# Mutating a nanobody against coenzyme PQQ synthesis D

The target is coenzyme PQQ synthesis D from Caldicellulosiruptor.

Target sequence: MFKKNEFINVRQETEEEYIFFNTKTGETFLLNDIGYIIFECALKSMSMSDLVKNVCQKTNDDIEVANKTIENFIKILLEKNILIQGDTKE

Starting nanobody, numbered sequentially along the chain: QVQLQESGGGLVQAGGSLRLSCAASGTISSIIKMGWYRQAPGKERELVAGIKSDGRTYYADSVKSRFTISRDNAKNTVYLQMNSLKPEDTAVYYCAADTNRFSPLPYWGQGTQVTVSS

Every structure and outcome here comes from computational prediction, and nothing has been measured in a lab.

## Variant 1: p.Tyr58Glu + p.Asn100Tyr + p.Ser103Met + p.Leu105Gln

In the starting binder, our first working design, CDR3 Leu105 rests against target Phe29, Ile76 and Lys80. Binder Tyr58 (CDR2), Asn100 and Ser103 (both CDR3) only graze the target.

Predicted affinity falls, so the working design stays. The variant cannot be placed reliably. Putting polar glutamine on a mostly hydrophobic patch is a plausible cause, though the mutations cannot be separated.

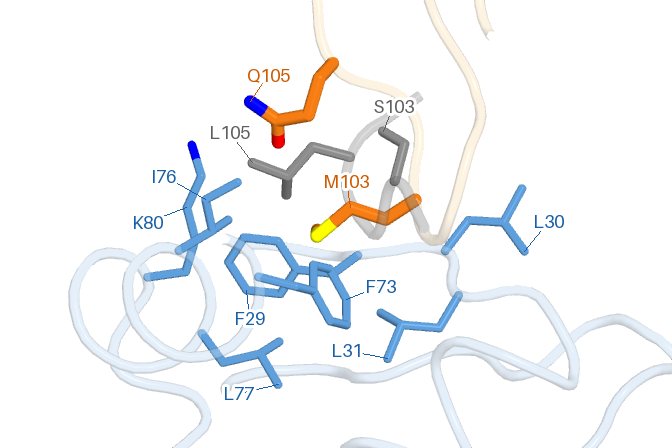
Mutations p.Ser103Met + p.Leu105Gln near target Phe29, Ile76 and Lys80, with old side chains gray, new ones orange and target residues blue. Each close-up shows one of several predicted models, with close polar atoms joined by dashes; the discussion ignores those that don't recur across predictions.

## Variant 2: p.Tyr58His + p.Pro104Ile

Binder Tyr58 brushes target Thr14 and Glu17. CDR3 Pro104 makes a backbone hydrogen bond with target Leu30 and lies against Leu31, Phe73 and Leu77.

The pair is predicted to be tolerated, without gain, and is not kept. His58 contacts target Thr14, while Ile104 preserves proline's contacts and adds Ile76 and Ile82. Binder Arg101 and Leu105 each lose some packing, perhaps cancelling any benefit.

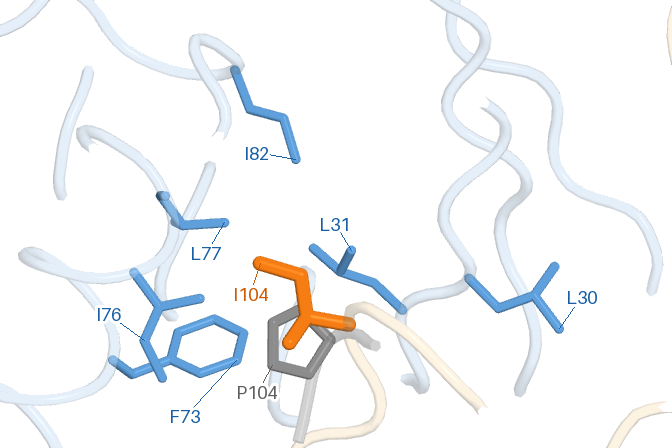
Mutation p.Pro104Ile among target Leu31, Phe73, Ile76, Leu77 and Ile82.

## Variant 3: p.Tyr58Phe + p.Phe102Arg + p.Leu105Val

Binder Phe102, in CDR3, sits on the target's helical residues Ile34, Ile38 and Thr69. Leu105 covers the patch around target Phe29, and Tyr58 is peripheral.

The modelled interaction gets much weaker, and the variant is dropped. No dependable binding mode emerges. Charged arginine probably suits those isoleucines poorly, and valine may be too short at 105.

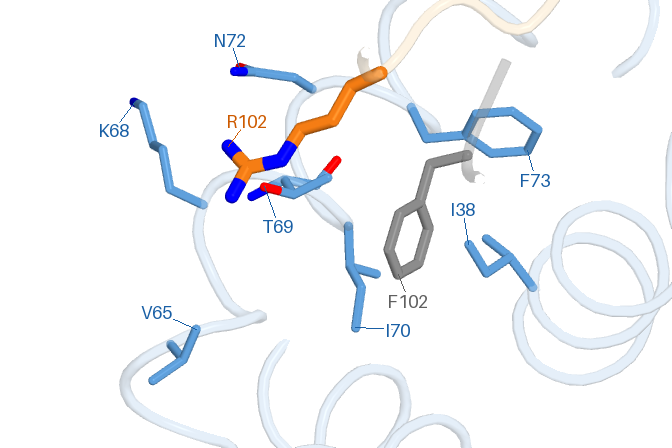
Mutation p.Phe102Arg, overlaid on the earlier design's pose, near target Ile38, Thr69 and Phe73.

## Variant 4: p.Arg56Gly + p.Arg101Lys

Binder Arg56, in CDR2, has no lasting target contact. CDR3 Arg101 forms a salt bridge with target Asp61, touches Ile34 and hydrogen-bonds to Asn32 through its backbone.

Predicted affinity holds level, leaving the working design in place. Lys101 loses the Asn32 bond but keeps the other interactions, suggesting that either long, positive side chain can serve.

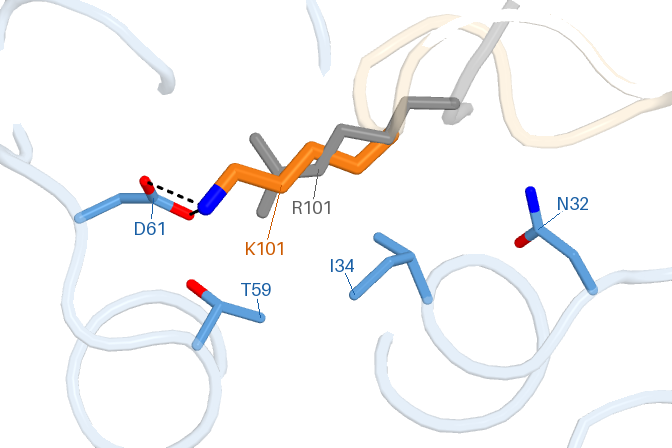
Mutation p.Arg101Lys beside target Asn32, Ile34 and Asp61.

## Variant 5: p.Ile28Gly + p.Arg56Ser + p.Tyr58Ile + p.Phe102Tyr

Binder Ile28 (CDR1) and Arg56 have no regular partners, Tyr58 skims target Thr14 and Glu17, and Phe102 covers Ile34, Ile38 and Thr69.

The modelled interaction is about as strong as before, and nothing carries forward. Ile58 settles on target Thr14. Tyr102 gives up Ile38 but hydrogen-bonds to Asp61, apparently an even trade within this set.

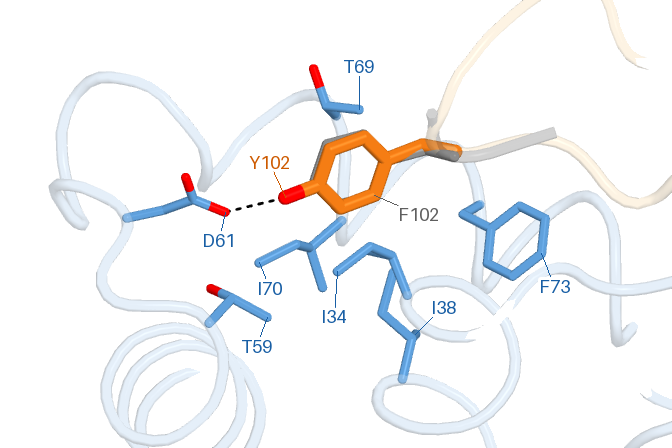
Mutation p.Phe102Tyr with target Ile34, Ile38, Asp61 and Thr69.

## Variant 6: p.Ser103Arg + p.Pro106Tyr

Binder Ser103 lightly contacts target Leu30 and Phe73. Pro106, also in CDR3, touches only Leu30, on a target strand.

Predicted affinity rises sharply, making this the working design. Tyr106 spreads across target Leu30, Leu31 and Asn32, hydrogen-bonds to Glu17 and pairs its backbone with Leu30. Unlike proline, tyrosine has a backbone NH to donate, along with a broad ring and a hydroxyl. It is the likelier contributor, since Arg103 merely brushes target Asn32. Binder Lys33 also gains a salt bridge to target Glu16, and binder Asp98 a hydrogen bond to Asn32.

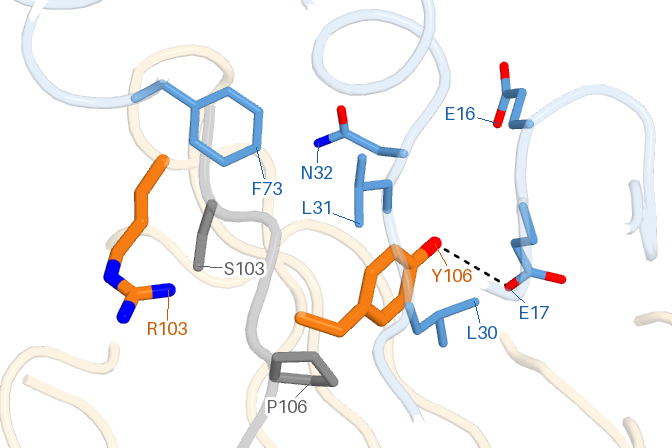
Mutations p.Ser103Arg + p.Pro106Tyr near target Glu17, Leu30, Leu31 and Asn32.

## Variant 7: p.Arg103Gln + p.Leu105Ser + p.Tyr106His

Binder Arg103 is marginal, Leu105 now leans on target Leu31, and Tyr106 links Glu17 with the Leu30 strand.

This combination is predicted to be severely damaging and is discarded. Gln103 stays marginal and Ser105 loses steady contact. His106 touches target Phe29 and Leu30 without either of tyrosine's hydrogen bonds. Losses at both 105 and 106 probably loosen the loop's hold.

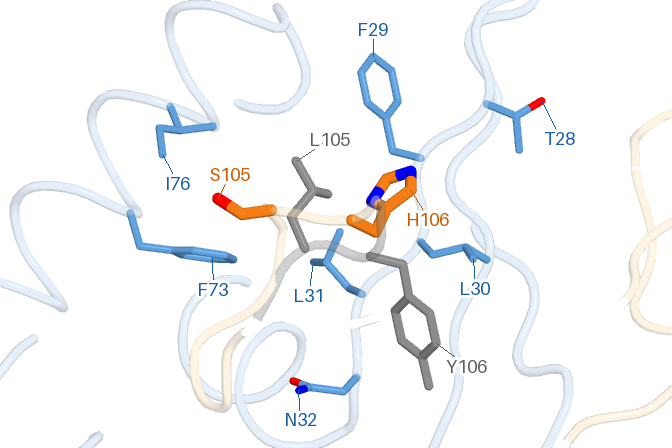
Mutations p.Leu105Ser + p.Tyr106His near target Phe29, Leu30, Leu31 and Asn32.

## Variant 8: p.Ile32Asp + p.Tyr58Ile + p.Asp98Leu

Binder Ile32, in CDR1, has no stable contact. Tyr58 now lies against target Thr14 and Glu17, hydrogen-bonding to the latter, and CDR3 Asp98 hydrogen-bonds to target Asn32.

The modelled interaction gets stronger, and all three mutations join the working design. Asp32 has no partner, Ile58 just reaches target Thr14, and Leu98 rests on Asn32. Binder Arg101 recovers its backbone bond to target Asn32, but other hydrogen bonds vanish, so the contacts hardly explain the gain. Leucine may cost less to bury than aspartate.

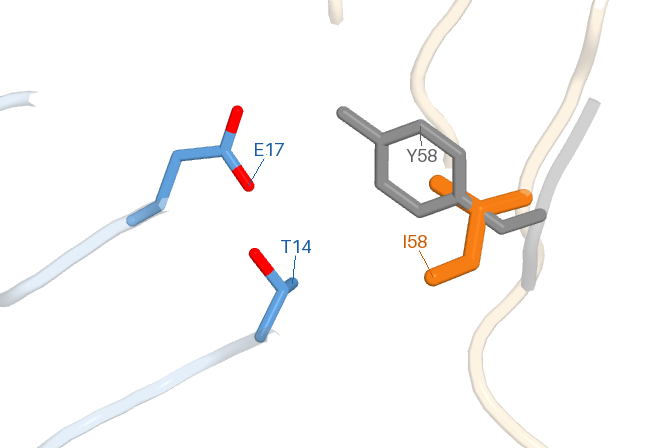
Mutation p.Tyr58Ile beside target Thr14 and Glu17.

## Variant 9: p.Asn100Lys + p.Arg101Tyr + p.Phe102Leu + p.Tyr106Ile

Binder Asn100 is free of the target, Arg101 engages Asn32 and Ile34, and Phe102 also touches Ile34. Tyr106 spans target Glu17 and Leu30 through Asn32.

Predicted affinity falls steeply, so the working design stands. The variant's placement is too uncertain to read contacts from. Isoleucine cannot reproduce tyrosine's bond to target Glu17, but the changes at 101 and 102 could matter as much.

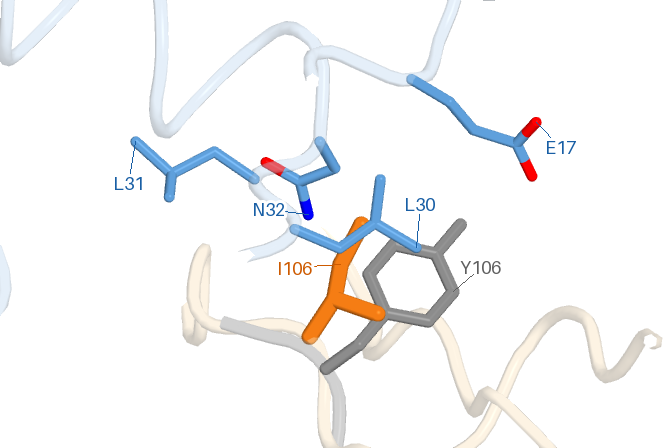
Mutation p.Tyr106Ile with target Glu17, Leu30, Leu31 and Asn32.

## Variant 10: p.Leu98Phe + p.Phe102Asn

Binder Leu98 contacts target Asn32, and Phe102 contacts Ile34.

The pair is predicted to be highly damaging and is set aside. Phe98 still meets target Asn32, but Asn102 leaves Ile34 and only skims Val65 and Thr69. Binder Arg101 loses its backbone bond. Removing hydrophobic cover from Ile34 seems the likelier problem, although crowding at 98 remains possible.

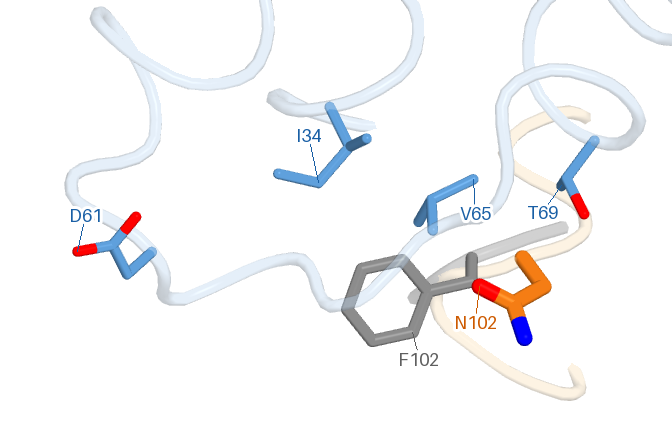
Mutation p.Phe102Asn near target Ile34, Val65 and Thr69.

## Variant 11: p.Lys52Tyr + p.Leu98Ile + p.Tyr106Asp

Binder Lys52, in CDR2, forms a salt bridge with target Glu16. Leu98 sits on target Asn32, and Tyr106 bonds to Glu17 and Leu30.

A far weaker modelled interaction rules this variant out. Tyr52 offers Glu16 a hydrogen bond in place of the salt bridge, and Ile98 shifts to target Leu30. Asp106 stays on that strand but loses Glu17, Leu31 and Asn32, plausibly because it is short and shares Glu17's charge. Binder Pro104 also loses the backbone bond it now makes with target Asn32.

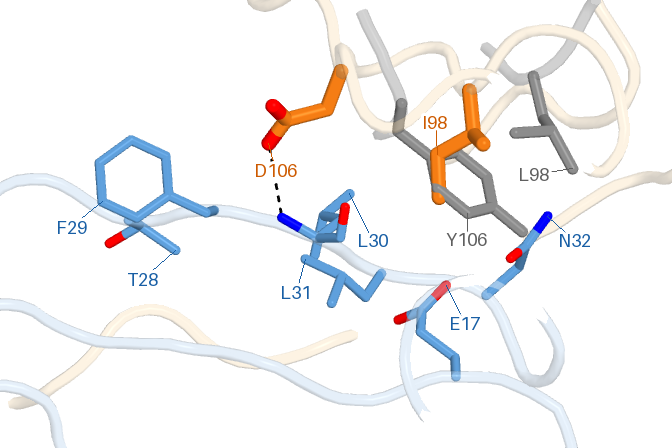
Mutations p.Leu98Ile + p.Tyr106Asp near target Glu17, Phe29, Leu30 and Asn32.

## Variant 12: p.Asn100Ser + p.Phe102Tyr

Binder Asn100 has no consistent contact, while Phe102 lies on target Ile34.

The combination is predicted to be advantageous and becomes the working design. Ser100 remains unengaged and Tyr102 keeps the Ile34 contact, so the contacts offer no explanation. Tyr102 also appears in the neutral variant 5, so context or Ser100 may matter.

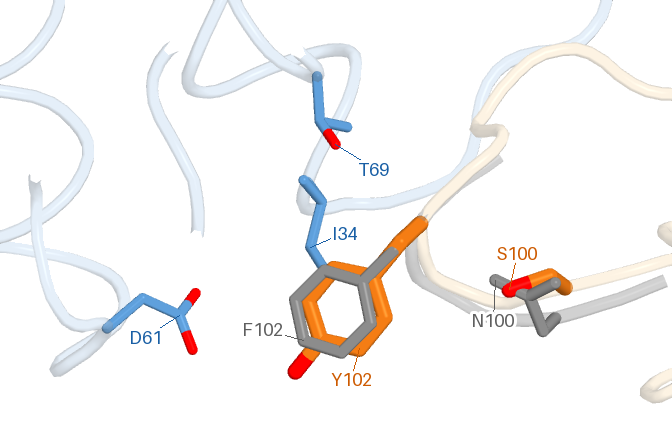
Mutations p.Asn100Ser + p.Phe102Tyr near target Ile34, Asp61 and Thr69.

## Variant 13: p.Pro104Val + p.Leu105Val

Binder Pro104 pairs its backbone with target Asn32 and nestles against Gly35 and Phe73. Leu105 touches target Leu31 and Phe73.

Predicted affinity falls a long way, and neither mutation is kept. The model finds no convincing arrangement. Adjacent beta-branched residues may distort the loop or fill this surface poorly. Variant 2 tolerates isoleucine at 104, which casts suspicion on Val105, though that test uses an earlier background.

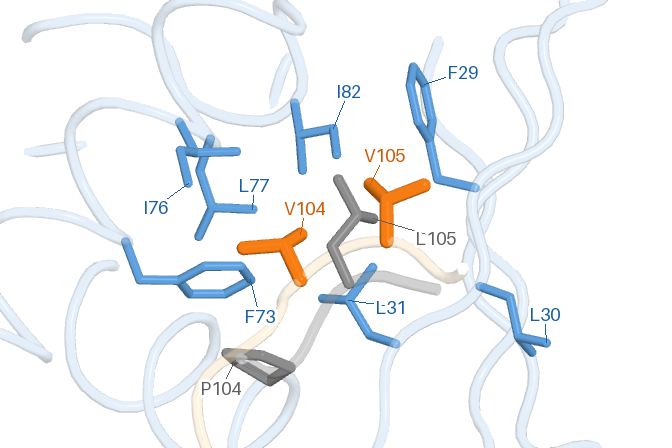
Mutations p.Pro104Val + p.Leu105Val, overlaid on the earlier design's pose, near target Leu31, Phe73 and Ile76.

## Variant 14: p.Ile28Gly + p.Arg56Ser + p.Thr99Leu + p.Arg103Glu

None of these binder residues, spread over the three CDRs, has a steady target contact.

Predicted affinity rises, and the working design takes all four mutations. The new residues have no steady contacts either, but binder Tyr102 now touches and hydrogen-bonds to target Asp61. An indirect effect on loop shape is plausible, with no single mutation clearly responsible.

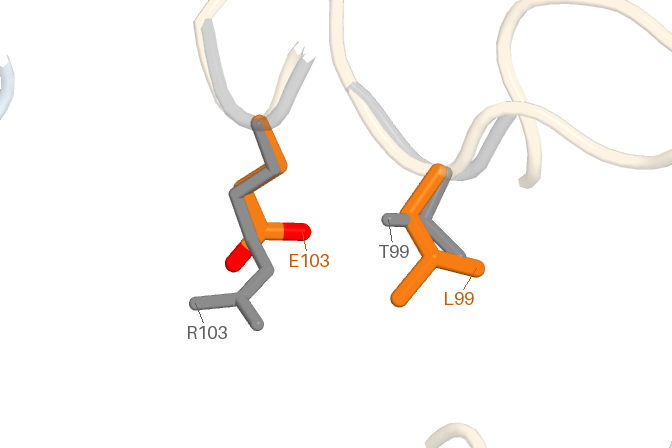
Mutations p.Thr99Leu + p.Arg103Glu, with no target residue close enough to be drawn.

## Variant 15: p.Ala96Trp + p.Tyr106Met

Binder Ala96, at the base of CDR3, grazes target Leu30. Tyr106 contacts Glu17 and Leu30 through Asn32.

The modelled interaction gets substantially weaker, so the working design is unchanged. Trp96 presses against target Glu17 and Leu30, and Met106 keeps the backbone pairing but loses Glu17 and Leu31. Salt bridges from binder Lys33 to target Glu17 and binder Lys52 to target Glu16 disappear. Tryptophan's bulk may disturb this acidic site just as tyrosine's hydroxyl is removed.

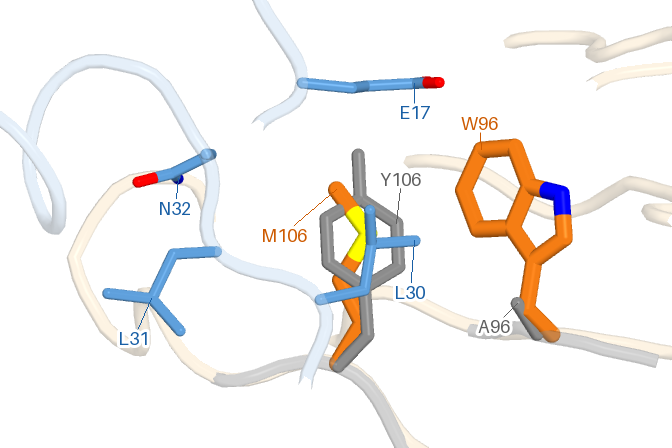
Mutations p.Ala96Trp + p.Tyr106Met with target Glu17, Leu30, Leu31 and Asn32.

## Variant 16: p.Ile58Asn + p.Glu103Asp

Binder Ile58 rests on target Thr14, and Glu103 has no regular partner.

Both changes together are predicted to be tolerated, with no improvement, and are not adopted. Asn58 touches Thr14 only lightly and Asp103 stays unengaged. Binder Tyr102 loses target Asp61, and binder Lys33 loses target Glu16, suggesting that neither interaction is essential.

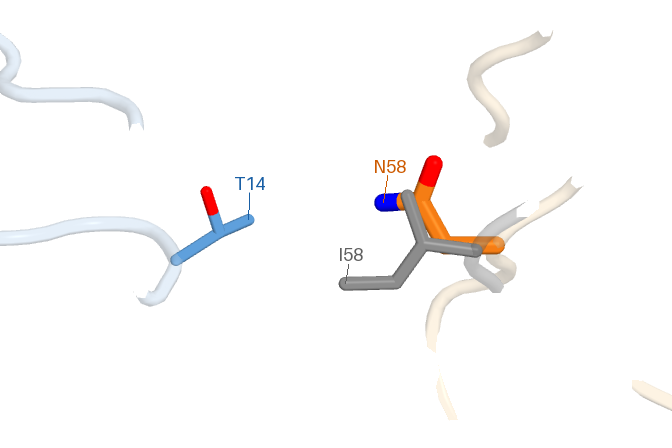
Mutation p.Ile58Asn beside target Thr14.

## What the predictions favor for this target

The best design is variant 14, with a confidently modelled interface and much higher predicted affinity than the start.

Final sequence: QVQLQESGGGLVQAGGSLRLSCAASGTGSSIDKMGWYRQAPGKERELVAGIKSDGSTIYADSVKSRFTISRDNAKNTVYLQMNSLKPEDTAVYYCAALLSRYEPLYYWGQGTQVTVSS

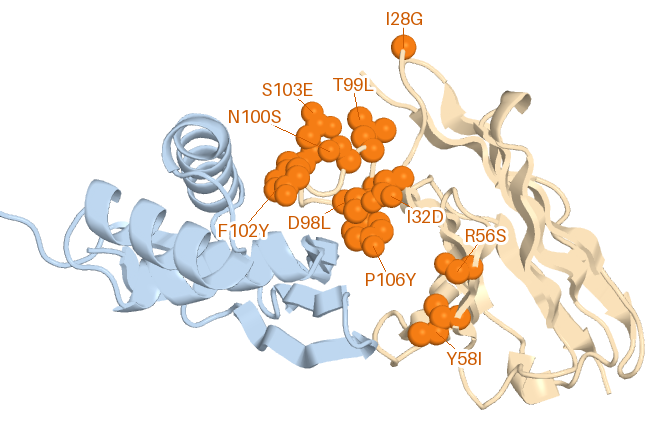
The final complex, with the target pale blue, the binder pale orange and side chains that differ from the start as orange spheres.

The predictions favor a CDR3 that follows the target's strand from Leu30 to Asn32 and covers the neighboring helices. Tyrosine suits binder position 106, combining packing, backbone pairing and a hydrogen bond to target Glu17. Leucine is favored at 105 and fits at 98, with proline at 104, a long positive residue at 101 and an aromatic ring at 102 over target Ile34.

Outside CDR3, binder Lys33 and Lys52 complement target Glu16 and Glu17. Framework Tyr37, Glu44, Arg45, Leu47 and Trp108 engage the target's strands, including a salt bridge from Glu44 to Arg11, though none is mutated here. Binder positions 28, 56, 58 and 103 look permissive.

The predictions argue against replacing Tyr106, putting smaller or polar residues at 105, or removing the ring at 102. Every variant doing so has lower predicted affinity, although each also carries other mutations.